Student: The target is a transcriptional repressor from Actinomycetota. The site of interest takes in its N-terminal helix, the end of a later helix and nearby loops.

Target sequence: MPRAVPSAAVDEIIDVLRAAGERITTAKRALVSELLGSTAHVTAEELIERVQKVHPDVNKSTIYRILHSLEAHGIVEHVHLGHSAAVYHLSGKTHHHLVCESCGRVQEVPEATLAAIARKLRHDFGFSANLRHFAISGHCETCG

Starting minibinder, 70 residues: QASLSFEEFIKMLKKSGSDYSYALARLFEKIKEKAKKKGGGGKEEKDFEKTAFKIAAKYIERQRKAEKAQ

The predicted pose of the binder on its target:
């Protein structure tokens, strides 16, 4: 069973956001706490549900506004996995994925590999790729 | 022991391996870049760096306590 996020970790993020000029509300703190406690990608609807369980008066538009603000500060990112709703996660080291279409296995891509890909795209096509927010679909070695 | 520069602290956070540490590093980098761009120049960037070092000290002490518990 996952443990609750230590308040010290939430406080560290909040202190930096405050230093950046953000107004800190109870809703914003609660949302940060839920994101830190999540082990994987989570939808906005899941976050809304979790925050509203503790703070029922916080409306959906407030949660979306906070998510957009957190994205602007680079602490949170979102991705669309196929045609599903956007999923959100902390801007962690490992958010680039190879997804097997056959078995669903997910494999992480190292930063160095992404840098090499970005350099080749720039050299071959003059394109400045943003490779931080993607999943590449294919077939793993087993599925072939 | 040499004292850590801002860039060395960021590198340490990214190497610690947790998603939390990496996200914290990215947050610090983004806000520092934003403070540079505002043209307030040295004051806003210096104020952010003072706050960043205070937060860094808390983070390092928390990690030191966790390591001693092992």
């Amino acid at each position: 069973m996952p443990r609750a996020v230590p308040s010290a970790a939430v406080d560290e993020i909040i202190d930096v956001l405050r230093a950046a000029g953000e107004r800190i509300t109870t809703a914003k703190r609660a949302l940060v706490s839920e994101l830190l406690g999540s082990t994987a990608h989570v939808t906005a609807e899941e976050l809304i549900e979790r925050v509203q369980k503790v703070h029922p008066d916080v409306n959906k538009s407030t949660i979306y506004r906070i998510l957009h603000s957190l994205e602007a500060h680079g602490i949170v990112e979102h991705v669309h996995l196929g045609h599903s709703a956007a999923v959100y996660h902390l801007s962690g080291k490992t958010h680039h994925h190879l997804v097997c279409e056959s078995c669903g296995r997910v494999q992480e891509v190292p930063e160095a590999t992404l840098a090499a890909i970005a350099r080749k795209l720039r050299h071959d096509f003059g394109f400045s790729a943003n490779l931080r927010h993607f999943a590449i679909s294919g077939h793993c070695e087993t599925c072939g | 022991q040499a004292s850590l520069s801002f860039e060395e602290f960021i590198k340490m956070l990214k190497k610690s391996g947790s998603d939390y540490s990496y996200a914290l590093a990215r947050l610090f980098e983004k806000i520092k870049e934003k403070a540079k761009k505002k043209g307030g120049g040295g004051k806003e960037e210096k104020d952010f760096e003072k706050t960043a070092f205070k937060i860094a000290a808390k983070y390092i002490e928390r990690q030191r306590k966790a390591e001693k518990a092992q």

How should I read the results?

Tutor: Every structure and outcome here comes from computation, and none has been measured. Substitutions are always in the binder, and each mutant is built on, and compared with, the best design so far.

Student: What does F28Y/K34E/F48H do?

Tutor: F28 and K34 lie in helix 2, and F48 in helix 3. Their contacts are unknown, since the starting design cannot be placed reliably on the target. The mutant ranks lower and also lacks a dependable pose, so no contacts explain why.

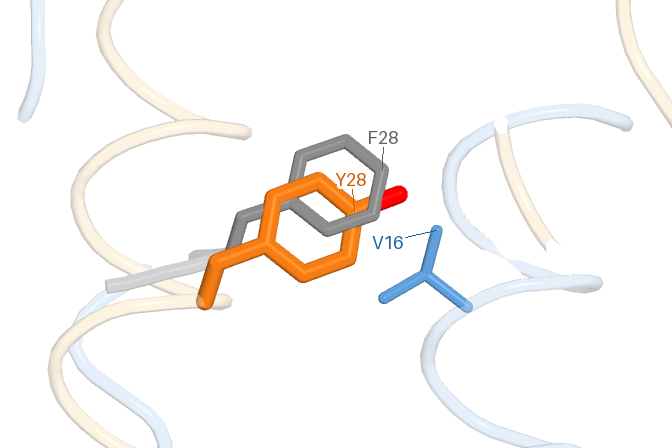
F28Y is shown near target V16, with the old side chain gray, the new one orange and the target blue. Each close-up shows one of several predicted models, with close polar atoms joined by dashes; only those that persist from model to model count as bonds in the text.

Student: And F48Y/K58R, both in helix 3?

Tutor: The calculation disfavors it. Placement is uncertain before and after, leaving the cause open.

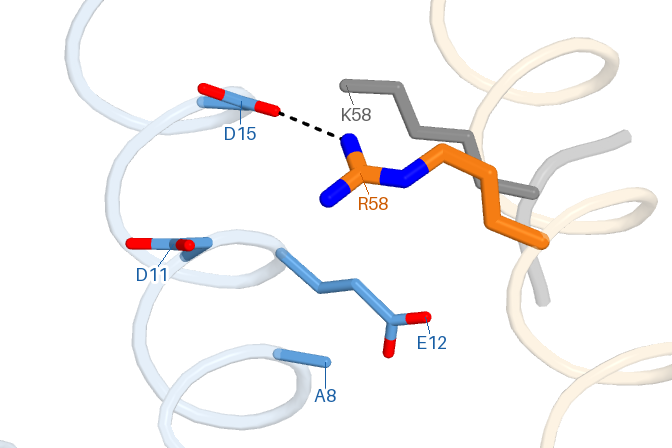
K58R is shown with target A8, D11, E12 and D15.

Student: What about D19P/Y20F in helix 2?

Tutor: Neither original residue has known contacts. Predicted affinity is lower, still with no trustworthy pose to interpret, and the starting design stays.

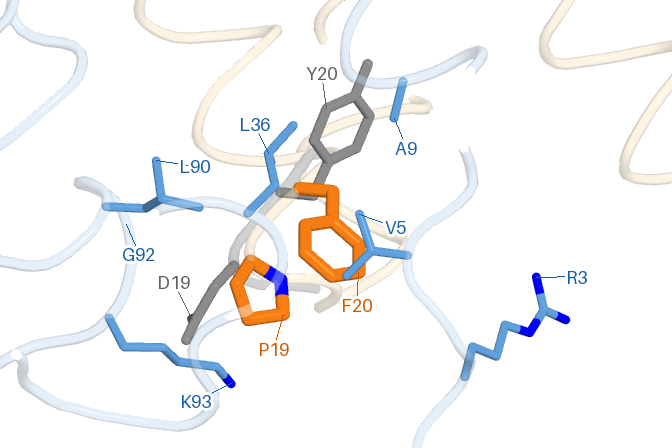
D19P/Y20F is shown with target residues including V5, A9, L36 and L90.

Student: How does R26N/K34R/Y59E fare?

Tutor: It changes two positions in helix 2 and one in helix 3, all without known partners. It ranks far higher and becomes the best design so far. A pose emerges: N26 rests against target G74, R34 hydrogen-bonds to target H73, and E59 grazes target P6. Shorter asparagine may fit better beside the loop, while arginine offers more hydrogen-bond donors than lysine, but no substitution can be credited alone.

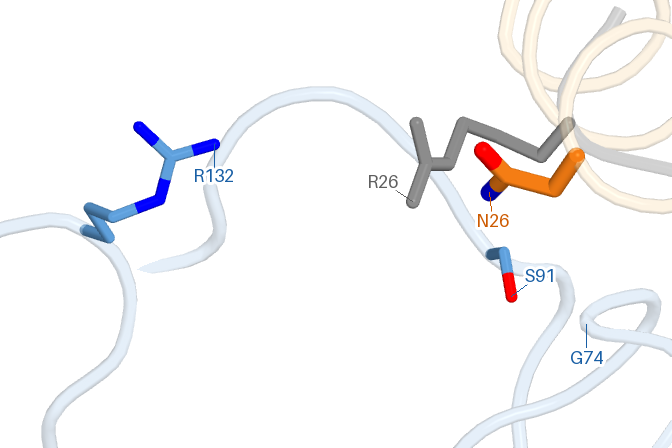
R26N is shown with target G74, S91 and R132.

Student: From there, what does L24I/F28I do?

Tutor: In helix 2, L24 brushes target I13 and F28 lies against target V16. The modelled interface deteriorates sharply, and the binder loses its defined position. Two beta-branched side chains may suit this helix poorly, or the aromatic ring may be missed.

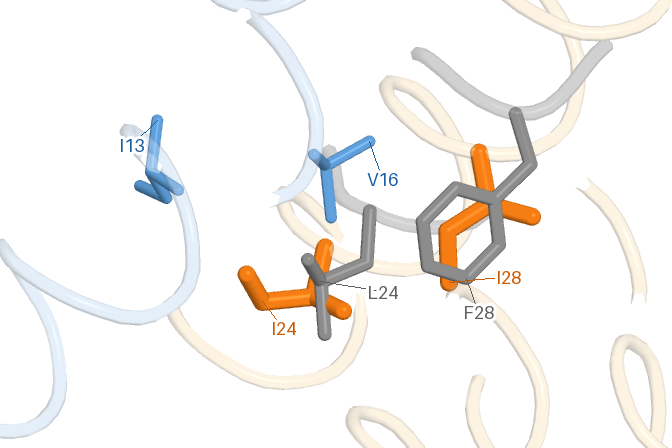
L24I/F28I is shown with target I13 and V16.

Student: And L27S/I55R/R62Q?

Tutor: L27 in helix 2 nestles against target V16, H73 and I75, with a backbone-to-backbone hydrogen bond to that histidine. In helix 3, I55 contacts target E12, while R62 meets target P6 and forms a salt bridge with target E12. The mutant is strongly disfavored by the calculation, with no reliable pose. Losing both hydrophobic packing and a charge pair is a plausible cause.

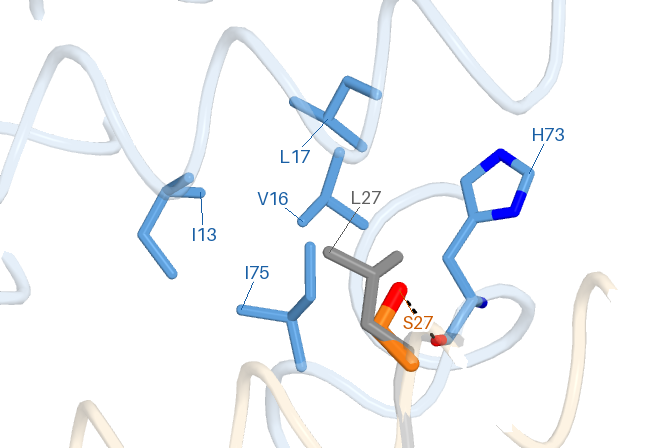
L27S is shown with target I13, V16, L17, H73 and I75.

Student: What happens with A23V/I55V?

Tutor: A23 in helix 2 only skims target G74, I75, L90 and S91, and I55 rests on target E12. The modelled interface improves, and both substitutions carry forward. V23 now sits against target I75, L90 and S91, and V55 against target E12 and V16. V23 probably fills space that alanine leaves empty, though its effect is not isolated.

Elsewhere, N26 gains a hydrogen bond to target S91, and R34 gains one to the target A20 backbone, plus a salt bridge with target E22. L27's backbone hydrogen bond and D19's packing against target G92 are lost.

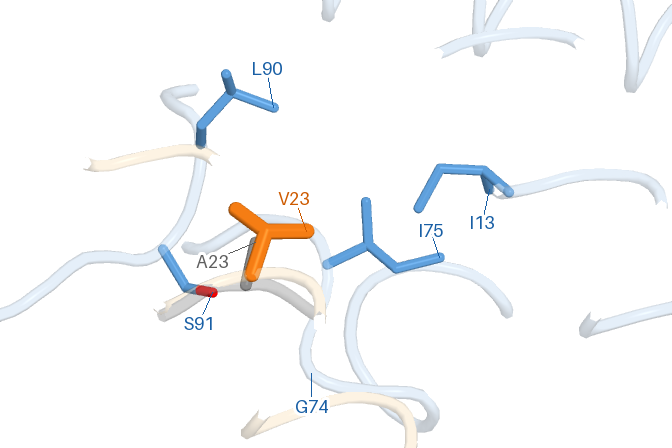
A23V is shown with target I13, G74, I75, L90 and S91.

Student: What about A35W/K58R?

Tutor: A35 in helix 2 has no consistent partner, and K58 grazes target E12. The ranking is essentially unchanged, so neither substitution is kept. W35 just reaches target A20, R58 still grazes target E12, and F48 adds contact with target A19. Both substituted positions seem peripheral.

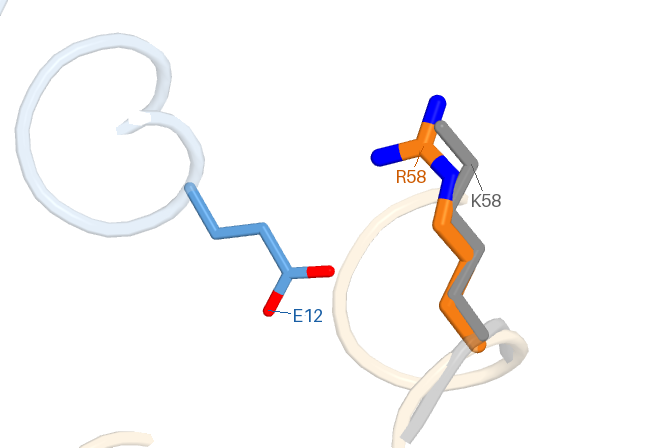
K58R is shown with target E12.

Student: How does L27A/I31T compare?

Tutor: L27 covers target V16, H73 and I75, and I31, a turn along, contacts target A20 and H73. Predicted affinity is far lower. A27 retains only target I75, while T31 keeps both partners and hydrogen-bonds to target H73. N26 trades its hydrogen bond to target S91 for one to the target G74 backbone. The new polar contacts apparently cannot replace the lost hydrophobic bulk.

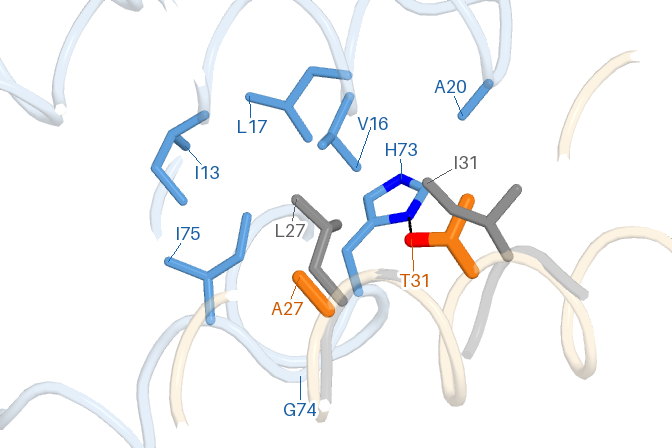
L27A/I31T is shown with target residues including V16, A20, H73 and I75.

Student: And L27A/A35W/F48Y?

Tutor: L27 has those same three partners, A35 has no steady one, and F48 lies against target V16 and A20. This mutant ranks far lower. A27 only brushes target H73, G74 and I75. Y48 shifts onto target A19, which W35 grazes, and binder T51 loses target V16. Uncovering that valine probably contributes.

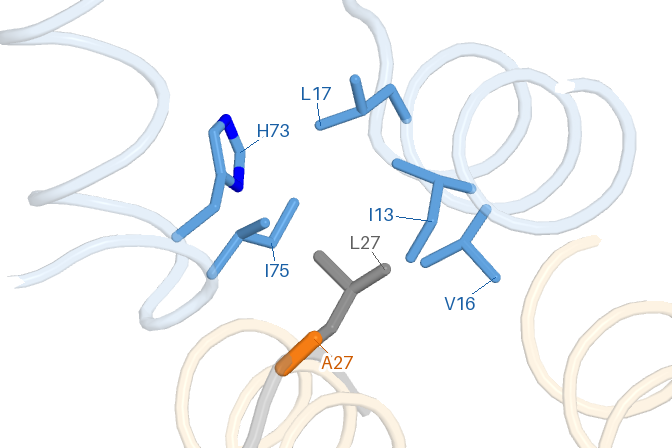
L27A is shown with target I13, V16, L17, H73 and I75.

Student: What does D19R/L27A/A57R give?

Tutor: Besides L27's packing, D19 lightly touches target S91 and G92, while A57 in helix 3 makes no lasting contact. The calculation strongly disfavors the mutant. R19 reaches target L90, R57 finds no steady partner, and A27 makes only glancing contacts. R34 also loses its links to target A20 and E22. The missing leucine is again the likeliest cause.

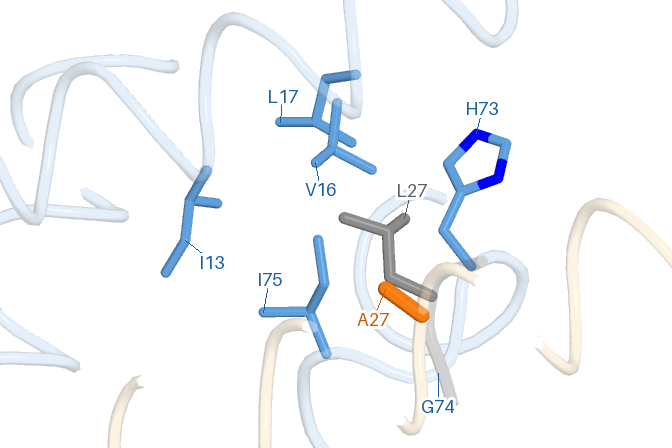
L27A is shown with target residues including V16, H73, G74 and I75.

Student: And K14I/D19R/L27A?

Tutor: K14 in helix 1 has no regular target contact, and D19 and L27 start as just described. The modelled interface deteriorates greatly, leaving no dependable pose. Every mutant that shrinks L27 ranks far lower, which suggests its bulk matters, although it never changes alone.

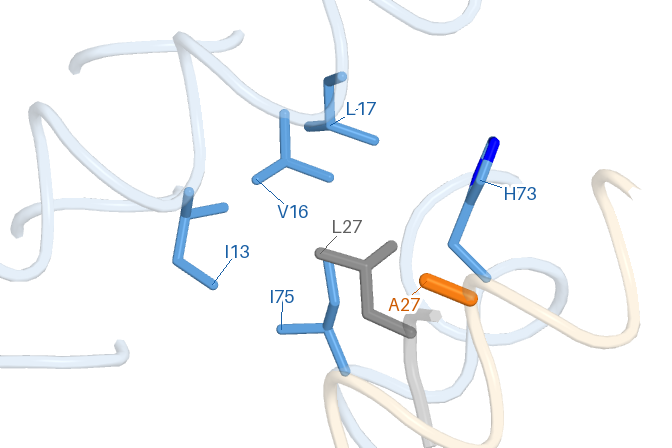
L27A is laid onto the earlier design's pose, beside target I13, V16, L17, H73 and I75.

Student: What about F48Y/T51V?

Tutor: In helix 3, F48 contacts target V16 and A20, and T51 contacts target D15, V16 and A19. Predicted affinity is lower. Those contacts persist, and Y48 adds target A19 and a hydrogen bond to target H73. However, R34 loses its bond to the target A20 backbone and its salt bridge with target E22. Accommodating the hydroxyl may disturb neighboring interactions.

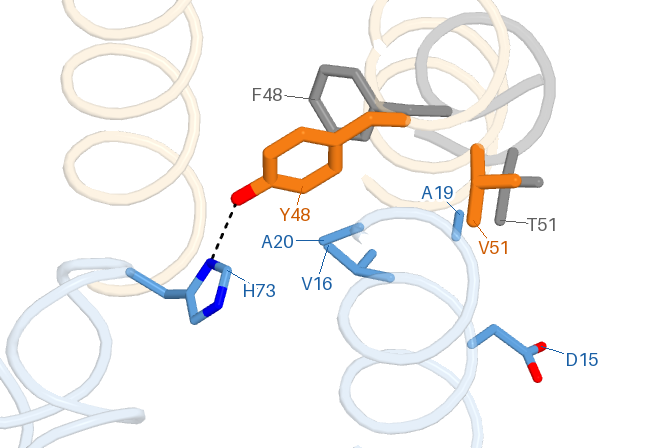
F48Y/T51V is shown with target D15, V16, A19, A20 and H73.

Student: How does D19R/F48Y do?

Tutor: D19 starts at the edge of target S91 and G92, and F48 on target V16 and A20. The mutant ranks lower. R19 meets target L90 and Y48 again hydrogen-bonds to target H73, but L27, F28 and I31 lose their packing against target I75, V16 and A20, respectively. The added bond may cost more in fit than it returns, though F48Y is never tested alone.

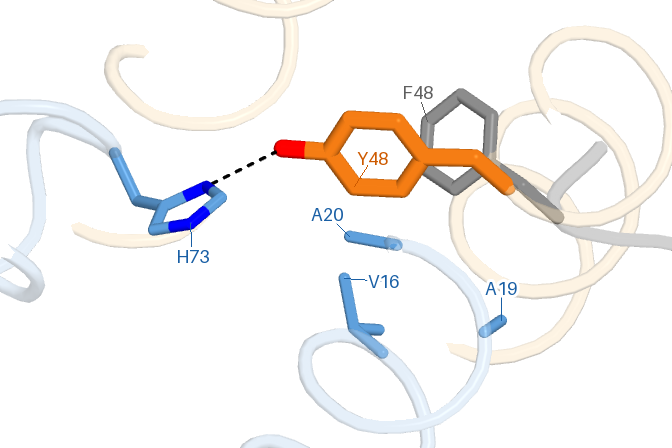
F48Y is shown with target V16, A19, A20 and H73.

Student: What happens with E59R/Q63M?

Tutor: Both lie in helix 3, where E59 skims target P6 and Q63 has no stable partner. Predicted affinity is much lower, and the binder's placement becomes uncertain. Such sparse contacts do not explain this. The charge reversal might bring repulsion from target R3 or binder R62.

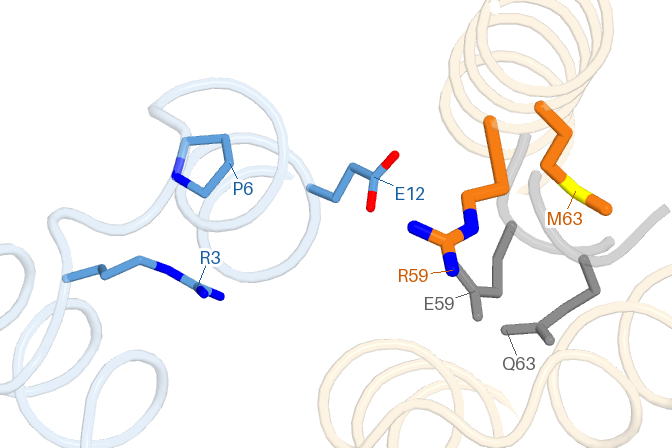
E59R/Q63M is shown with target R3, P6 and E12.

Student: And Y20F/R62H?

Tutor: Y20 lies against target P6, A9 and I13 and hydrogen-bonds to target E12. R62 touches target P6 and forms a salt bridge with the same glutamate. The modelled interface deteriorates markedly. F20 contacts target A9, E12, I13 and L36 without the hydrogen bond, and H62 offers a hydrogen bond in place of the salt bridge. Binder E59 also comes close to target E12, so that negative charge is probably both less well paired and repelled.

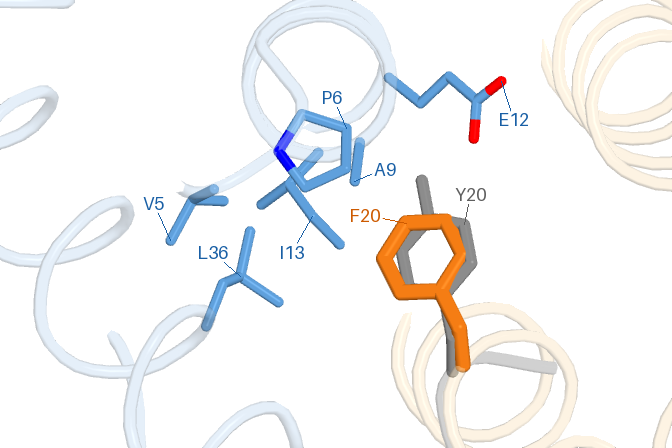
Y20F is shown with target residues including P6, A9, E12, I13 and L36.

Student: Which design is best overall?

Tutor: The one carrying A23V/N26/R34/V55/E59 side chains, built from R26N/K34R/Y59E followed by A23V/I55V. It ranks far higher than the start, and its interface is confidently predicted.

Final sequence: QASLSFEEFIKMLKKSGSDYSYVLANLFEKIKERAKKKGGGGKEEKDFEKTAFKVAAKEIERQRKAEKAQ

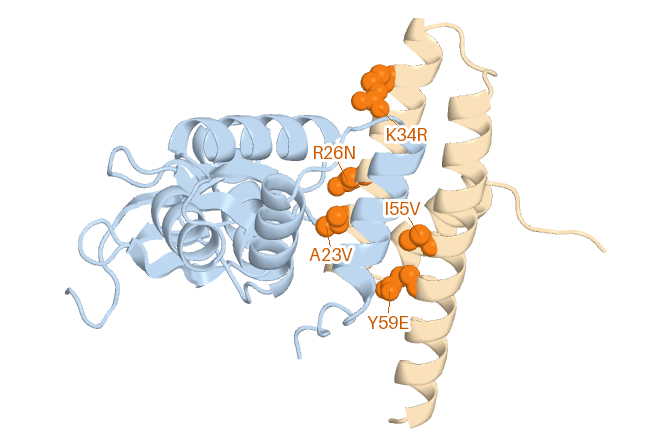
The whole final complex shows the target in pale blue and the binder in pale orange, with side chains that differ from the start as orange spheres.

Student: So what does this target want from a binder?

Tutor: The predictions favor a hydrophobic face on helices 2 and 3. Leucine at 27 is central, with F28, I31, F48, T51 and V55 helping to cover the patch around target V16, A20, H73 and I75. Valine at 23 extends the packing to target L90, and binder Y22 rests on target G92 and K93.

Around that face, they favor matched polar groups: tyrosine at 20 and arginine at 62 for target E12, asparagine at 26 for target S91, and arginine at 34 for target A20, E22 and H73.

They disfavor mutants that shrink L27, put isoleucine at both 24 and 28, make position 48 more polar, reverse the charge at 59 or weaken the partners of target E12. Each of these lessons is inferred from substitutions made in combination.